User: The target is a bacterial LysM domain-containing protein.

Target sequence: MIQEYQTKEAELQAKIQDVQKVVDGLNADVKDLQGKIDAVSKELEDCQATLEKISKYVVKPGDWLSKLAEYDEVYGHGNYRRWKEIYKANTDLIKNPDLILPGWELKIPRP

Starting minibinder: SPISDEEFDRRYDALVAEFRADPEGSRERVRRLAEQLAAEAGSVENQAEARQFLRDIAEGRIPHQ

Predicted starting complex, target first:
């Protein structure tokens, strides 16, 4: 009678330890996945911040729209005709496409 | 009467190409024709495009392809 209960207790303790190993493994997996989610979330935030930064341009002395459309930080070489995209995105500031003033912050349309 | 957008684009592209090929030799001819193109343009946007090119010529800046 006493030995029967002692054997059953040992079997149950072994099963508890087996279940505990599975739980510990799952908890480790959850922690690992949480870390990966945090890393991807950070990369997304950095990408969004970069996109916002390159979507604006502060006019400098000697700028005009087709010239600045070819700047490396704007659209780059071959893109002088894309000045119209900048003009259309900034009709709140640009009333005359021939006149842009230093210090104006222009929206630069990006894909 | 103003020229069409298609005629403007054709003449504008030809002037840019001529200036790119020989900036010093074509400067005065291209400048004069660009002024004429600005005067014949039918839209504010085309007028501004021609005037922006006149600034390129004055500064010796060559629009890139």
């Amino acid at each position: 009678m006493i030995q029967e209960y002692q054997t059953k207790e040992a079997e149950l303790q072994a099963k508890i330890q087996d279940v505990q190993k599975v739980v510990d493994g799952l908890n480790a997996d959850v922690k690992d996945l949480q870390g990966k989610i945090d890393a991807v979330s950070k990369e997304l935030e950095d990408c969004q911040a970069t996109l916002e930064k390159i979507s604006k341009y502060v006019v400098k002395p000697g700028d005009w729209l087709s010239k600045l459309a070819e700047y490396d930080e704007v659209y780059g070489h071959g893109n002088y005709r894309r000045w119209k995209e900048i003009y259309k995105a900034n009709t709140d500031l640009i009333k005359n496409p021939d006149l842009i003033l230093p210090g104006w912050e222009l929206k630069i349309p990006r894909p | 009467s103003p020229i069409s957008d298609e005629e403007f684009d054709r003449r504008y592209d030809a002037l840019v190409a001529e200036f790119r090929a020989d900036p010093e030799g074509s400067r005065e001819r291209v400048r004069r024709l660009a002024e004429q193109l600005a005067a014949e343009a039918g839209s504010v946007e085309n007028q501004a495009e021609a005037r922006q090119f006149l600034r390129d010529i004055a500064e010796g800046r060559i629009p890139h392809q």

Expert: All structures and binding effects here are computed predictions, not laboratory measurements.

User: The first round is E45D+H64D. Binder Glu45 grazes target Trp83, Tyr87 and Lys88, while binder His64 rests against target Glu70 and His77, its backbone hydrogen-bonding to Glu70. Is this variant a weaker or stronger partner?

Expert: Much weaker, the prediction suggests, with no reliable placement on the target. Asp64 might repel target Glu70, but the two swaps cannot be judged separately.

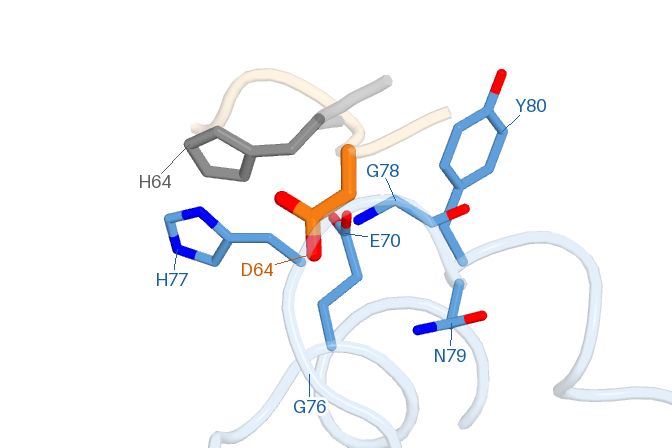
H64D overlaid on the earlier pose near target Glu70 and His77, with the old side chain gray, the new one orange and target residues blue. Only one of the repeated predictions is pictured each time, with dashes for its possible hydrogen bonds; the text goes by what most predictions agree on, which may be fewer bonds.

User: Binder Arg61, in a loop, touches target Lys67 and forms a salt bridge with Glu70. Does R61H strengthen the binder's hold?

Expert: Yes, predicted binding strengthens, making this the best design so far. His61 gives up the bridge and lies against target Trp64 and Lys67. Binder Val16 gains contact with target Tyr80, though several contacts elsewhere disappear. Packing between the histidine and tryptophan rings may explain the gain.

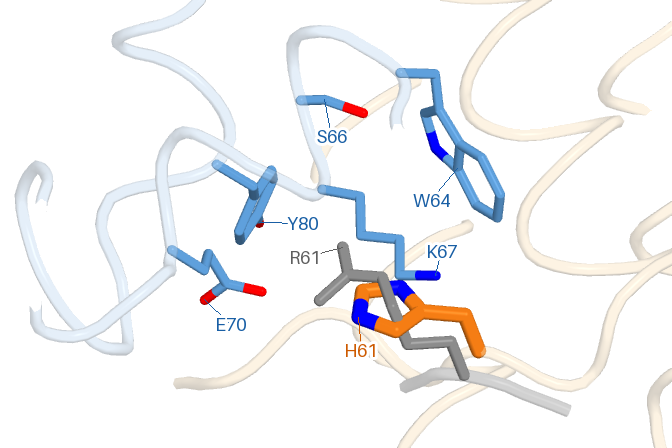
R61H beside target Trp64, Lys67 and Glu70.

User: Binder Asp13 and Glu45 now form salt bridges with target Arg81 and Lys88, respectively. Is D13W+E45Y likely to make the binder stickier?

Expert: No, it is expected to be far less sticky, and no dependable pose emerges. Replacing two acids with bulky rings probably sacrifices attraction to this positively charged patch.

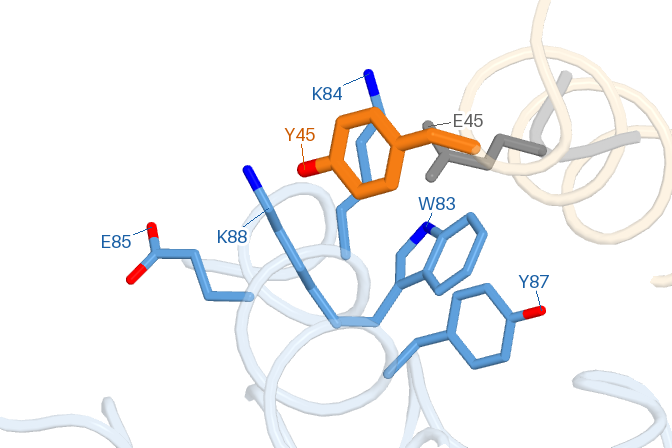
E45Y near target Trp83, Tyr87 and Lys88.

User: Binder Arg55, in helix 3, leans on target Trp64. Is the R55Y variant a weaker or stronger partner?

Expert: Far weaker, as modelled, with its position uncertain. Arginine's flexible, positive side chain may suit the tryptophan ring in a way tyrosine cannot.

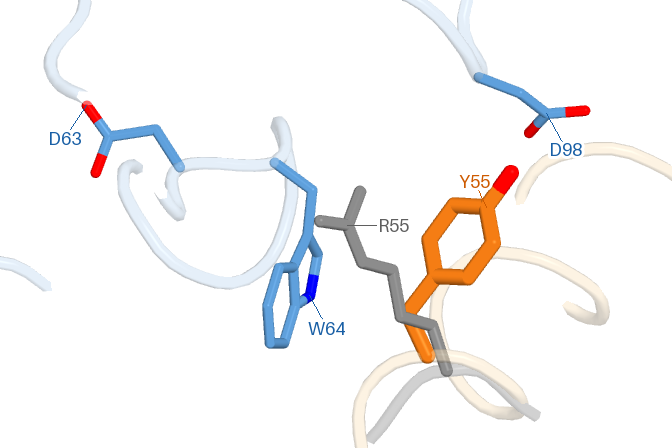
R55Y near target Asp63, Trp64 and Asp98.

User: Binder Glu49 bridges to target Arg81 and Lys84, and touches and hydrogen-bonds to Trp83. Binder His61 meets target Trp64 and Lys67. Does E49Y+H61R strengthen the hold?

Expert: No, computed binding gets much weaker, leaving no trustworthy pose. The starting binder accommodates Arg61, so suspicion falls on losing Glu49's charge pairs, though that swap is not isolated.

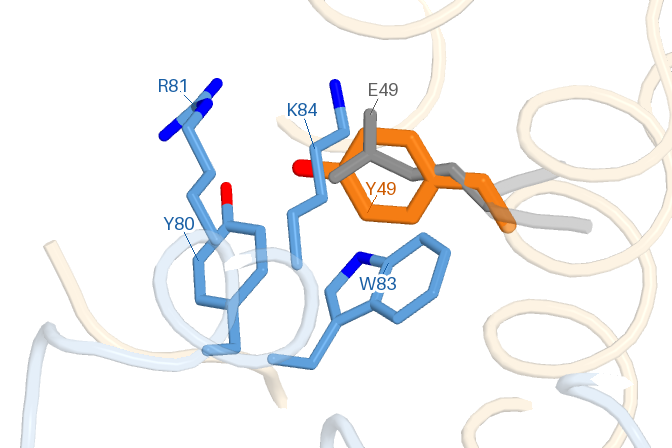
E49Y near target Arg81, Trp83 and Lys84.

User: Binder Arg51, in helix 3, lies against target Asp98 in a salt bridge. Is R51K likely to make the binder stickier?

Expert: No, it is predicted to be less sticky. Lys51 still touches target Asp98 but loses the bridge, and binder Gln52 leaves target Trp64. Positive charge alone seems insufficient without arginine's reach and forked tip.

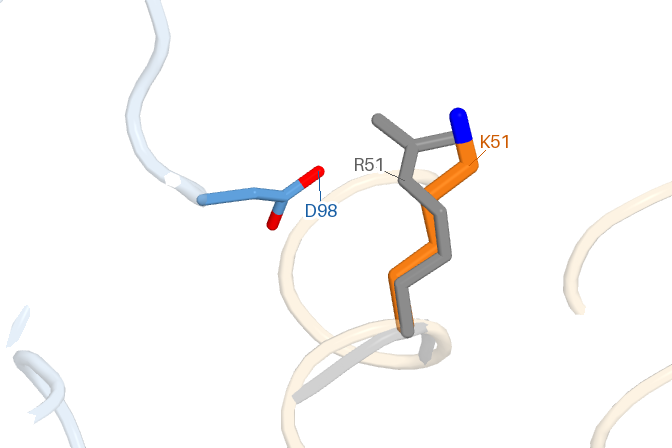
R51K beside target Asp98.

User: Binder Glu59 touches target Trp64, and binder Pro63, in the loop, touches target Tyr80. Is E59R+P63H a weaker or stronger partner?

Expert: Much weaker, by prediction. Both contacts persist, and His63 adds target Ser66 and a hydrogen bond to Glu70. However, binder His64 loses packing and a hydrogen bond with that glutamate. Competition between the histidines, lost proline rigidity or the charge reversal could contribute.

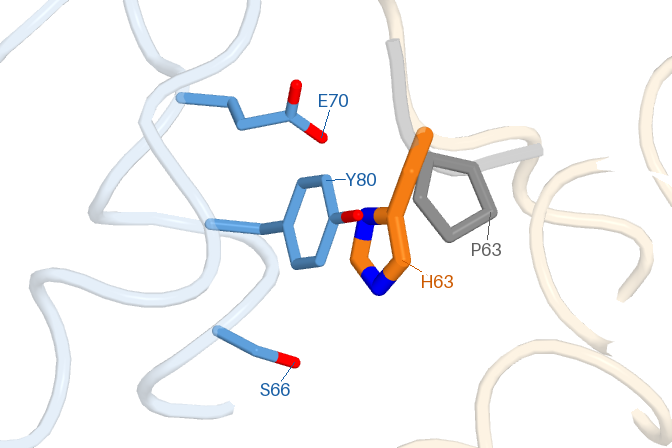
P63H beside target Ser66, Glu70 and Tyr80.

User: Binder Asp56, in helix 3, touches and hydrogen-bonds to target Trp64. Does D56M strengthen the hold?

Expert: No, modelled binding stays roughly where it was, so Asp56 remains. Methionine reaches target Trp64, Ser66 and Tyr80, and binder His61 gains a hydrogen bond to target Glu70. These additions may just offset the lost bond.

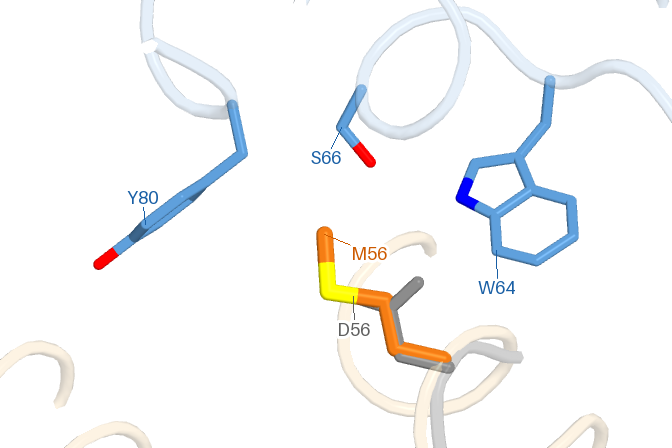
D56M beside target Trp64, Ser66 and Tyr80.

User: Binder Asp13, in helix 1, pairs with target Arg81. Is D13Q likely to make the binder stickier?

Expert: No, the prediction is far less sticky, without a convincing bound arrangement. Neutral glutamine cannot form the salt bridge, which this version of the binder may depend on.

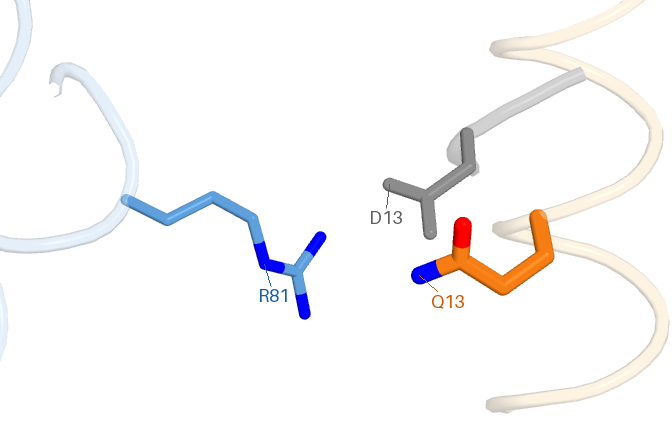
D13Q near target Arg81.

User: Binder Arg51 pairs with target Asp98, and binder Arg55 rests on target Trp64. Is R51Y+R55L a weaker or stronger partner?

Expert: Far weaker, as computed, and its contacts cannot be trusted. Removing two positive charges near target Asp63 and Asp98 plausibly costs attraction.

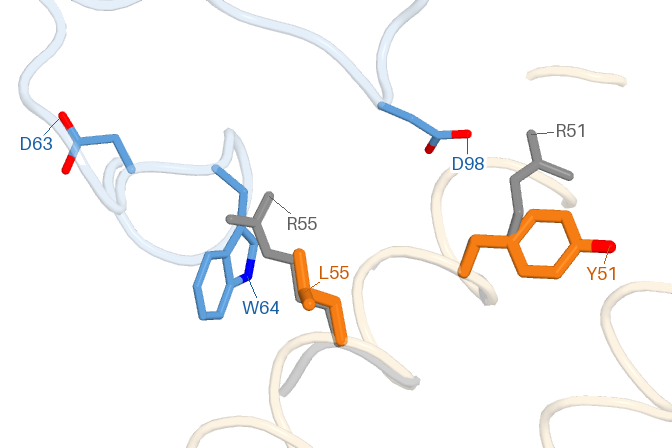
R51Y+R55L overlaid on the earlier pose near target Asp63, Trp64 and Asp98.

User: Binder Tyr12 sits against target Tyr80 and Arg81, while binder Glu49 engages target Arg81, Trp83 and Lys84. Does Y12F+E49Y strengthen the hold?

Expert: No, predicted binding weakens greatly. Phe12 retains only target Tyr80. Tyr49 touches all four of those target residues but makes none of glutamate's salt bridges or its hydrogen bond, and binder Asp9 loses its bridge to target Arg81. Packing seems a poor substitute for charge pairing here, though either swap could contribute.

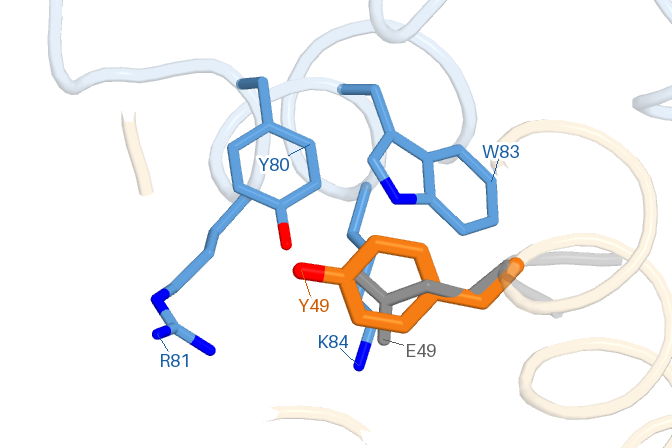
E49Y among target Tyr80, Arg81, Trp83 and Lys84.

User: Binder Asp13 pairs with target Arg81, and binder Ala48, in helix 3, nestles against target Trp83 and Pro97. Is D13Q+A48S likely to make the binder stickier?

Expert: Yes, it is expected to be stickier, and both swaps carry forward. Gln13 only brushes target Arg81, while Ser48 keeps target Pro97 and hydrogen-bonds to Asp98. Since D13Q alone fares badly, serine makes the difference in this pairing, perhaps by supplying another polar anchor.

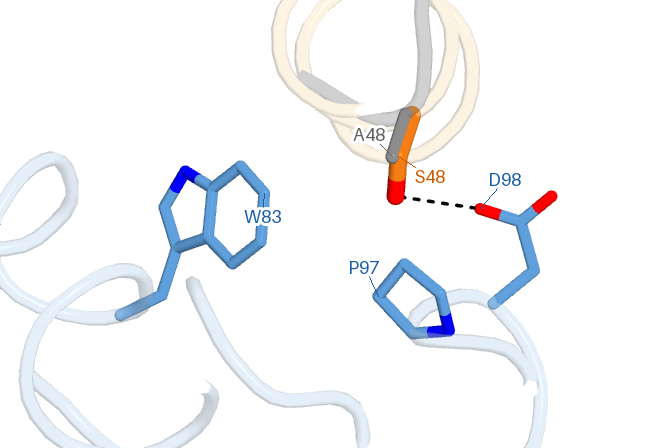
A48S beside target Trp83, Pro97 and Asp98.

User: Binder Leu33, in helix 2, has no consistent target contact, and binder His61 touches target Trp64 and Lys67. Is L33E+H61R a weaker or stronger partner?

Expert: Stronger, the prediction suggests, and it becomes the best design so far. Arg61 leaves target Trp64, keeps Lys67 and regains the bridge to Glu70. Binder Val44 and Glu45 pick up target Pro97 and Tyr87, respectively. Glu33 makes no lasting contact. Because the earlier round favors His61, the restored bridge does not by itself explain this gain.

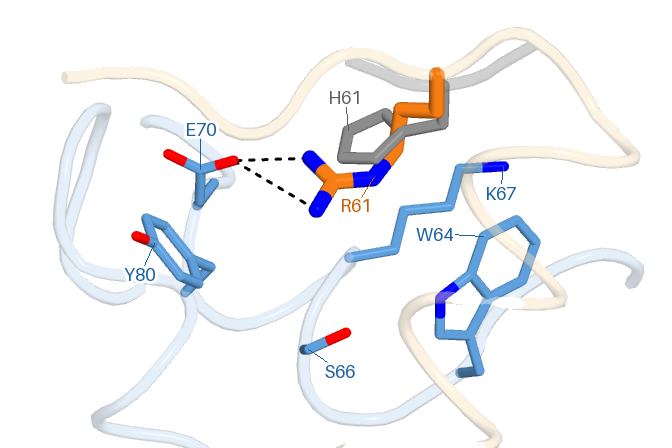
H61R beside target Trp64, Lys67 and Glu70.

User: Binder Tyr12 contacts target Tyr80 and Arg81, and binder Arg55 contacts target Trp64. Does Y12F+R55P strengthen the hold?

Expert: No, modelled binding gets much weaker. Both new residues keep those partners, while other contacts shift both ways, so contacts explain little. Proline may distort helix 3, though the missing tyrosine hydroxyl could also matter.

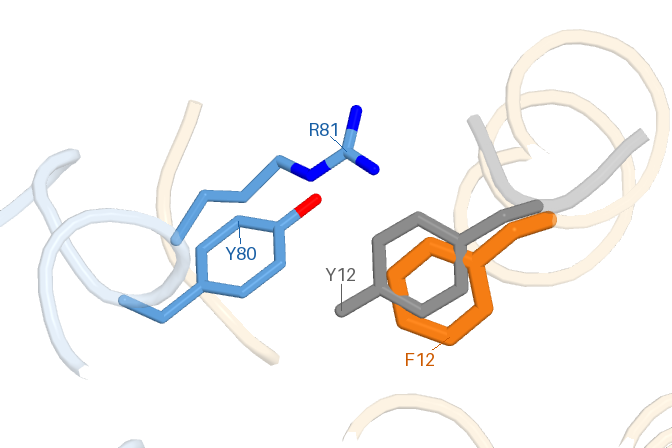
Y12F beside target Tyr80 and Arg81.

User: Binder Gln52 fits among target Trp64, Ser66 and Trp83, hydrogen-bonding to the serine's backbone and side chain. Binder Arg55 lies on target Trp64. Is Q52K+R55K likely to make the binder stickier?

Expert: No, it is predicted to be far less sticky, with no reliable docking position. Lysine cannot both donate and accept hydrogen bonds as glutamine does, and it lacks arginine's flat tip for stacking. Either loss might matter.

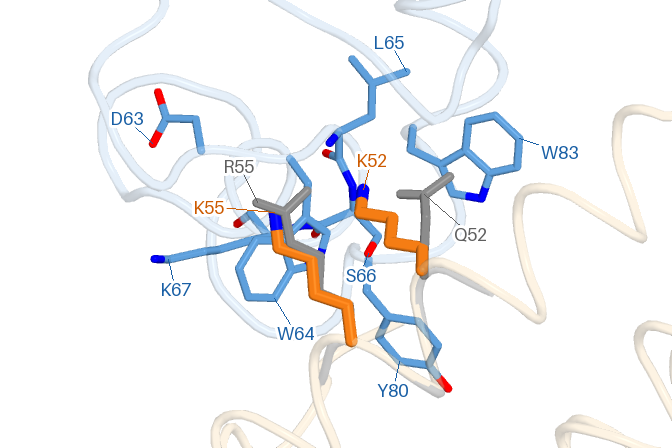
Q52K+R55K overlaid on the earlier pose near target Trp64, Ser66 and Trp83.

User: Binder His64 touches target Glu70 and His77, hydrogen-bonding to the glutamate through both backbone and side chain. Is H64S a weaker or stronger partner?

Expert: Apparently neither, as computed, so His64 stays. Serine preserves both bonds and the contact with target His77, suggesting the ring is dispensable, although binder Glu45 loses its bridge to target Lys88.

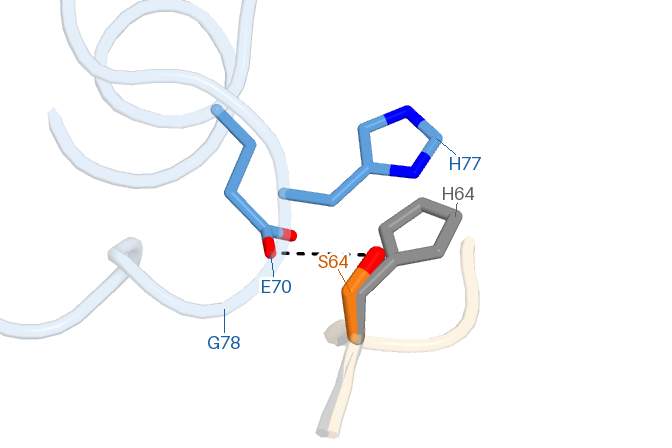
H64S beside target Glu70, His77 and Gly78.

User: Which design is best overall?

Expert: The one carrying D13Q+L33E+A48S, with position 61 back to arginine. It is predicted to bind far better than the start, with a confidently modelled interface.

Final sequence: SPISDEEFDRRYQALVAEFRADPEGSRERVRREAEQLAAEAGSVENQSEARQFLRDIAEGRIPHQ

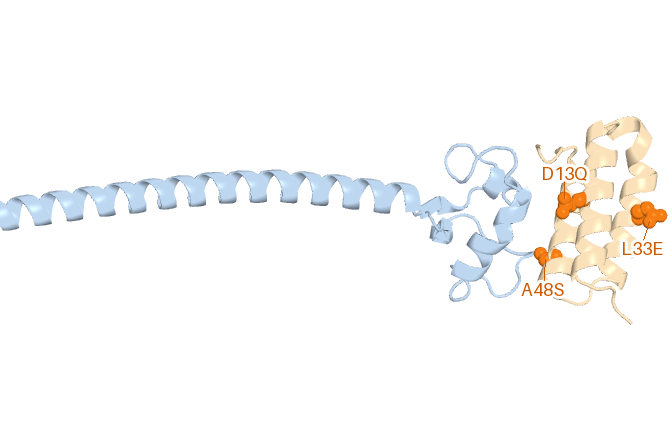
The final complex, with the target pale blue, the binder pale orange and side chains that differ from the start as orange spheres.

User: What does this target want from a binder?

Expert: The predictions favor an interface built around helix 3, with matching charges. Binder acids Asp9, Glu49 and Glu45 meet the target's Arg81, Lys84 and Lys88 patch. Target Asp98 favors arginine at binder position 51 and, at least alongside Gln13, a small hydroxyl side chain at 48. Binder Gln52 supplies an amide for target Ser66, and binder Arg55 covers target Trp64.

Around these, binder Tyr12, Val16 and Pro63 offer nonpolar surface to target Tyr80. Some binder positions allow more freedom: 56 accepts aspartate or methionine, 64 histidine or serine, and 61 histidine or arginine, depending on context.

The predictions discourage lysine at 51, tyrosine at 55 and removing Asp13's charge without compensation. On evidence from paired swaps only, they also disfavor tyrosine at 49, lysine at 52, proline within helix 3 and an acid at 64 facing target Glu70.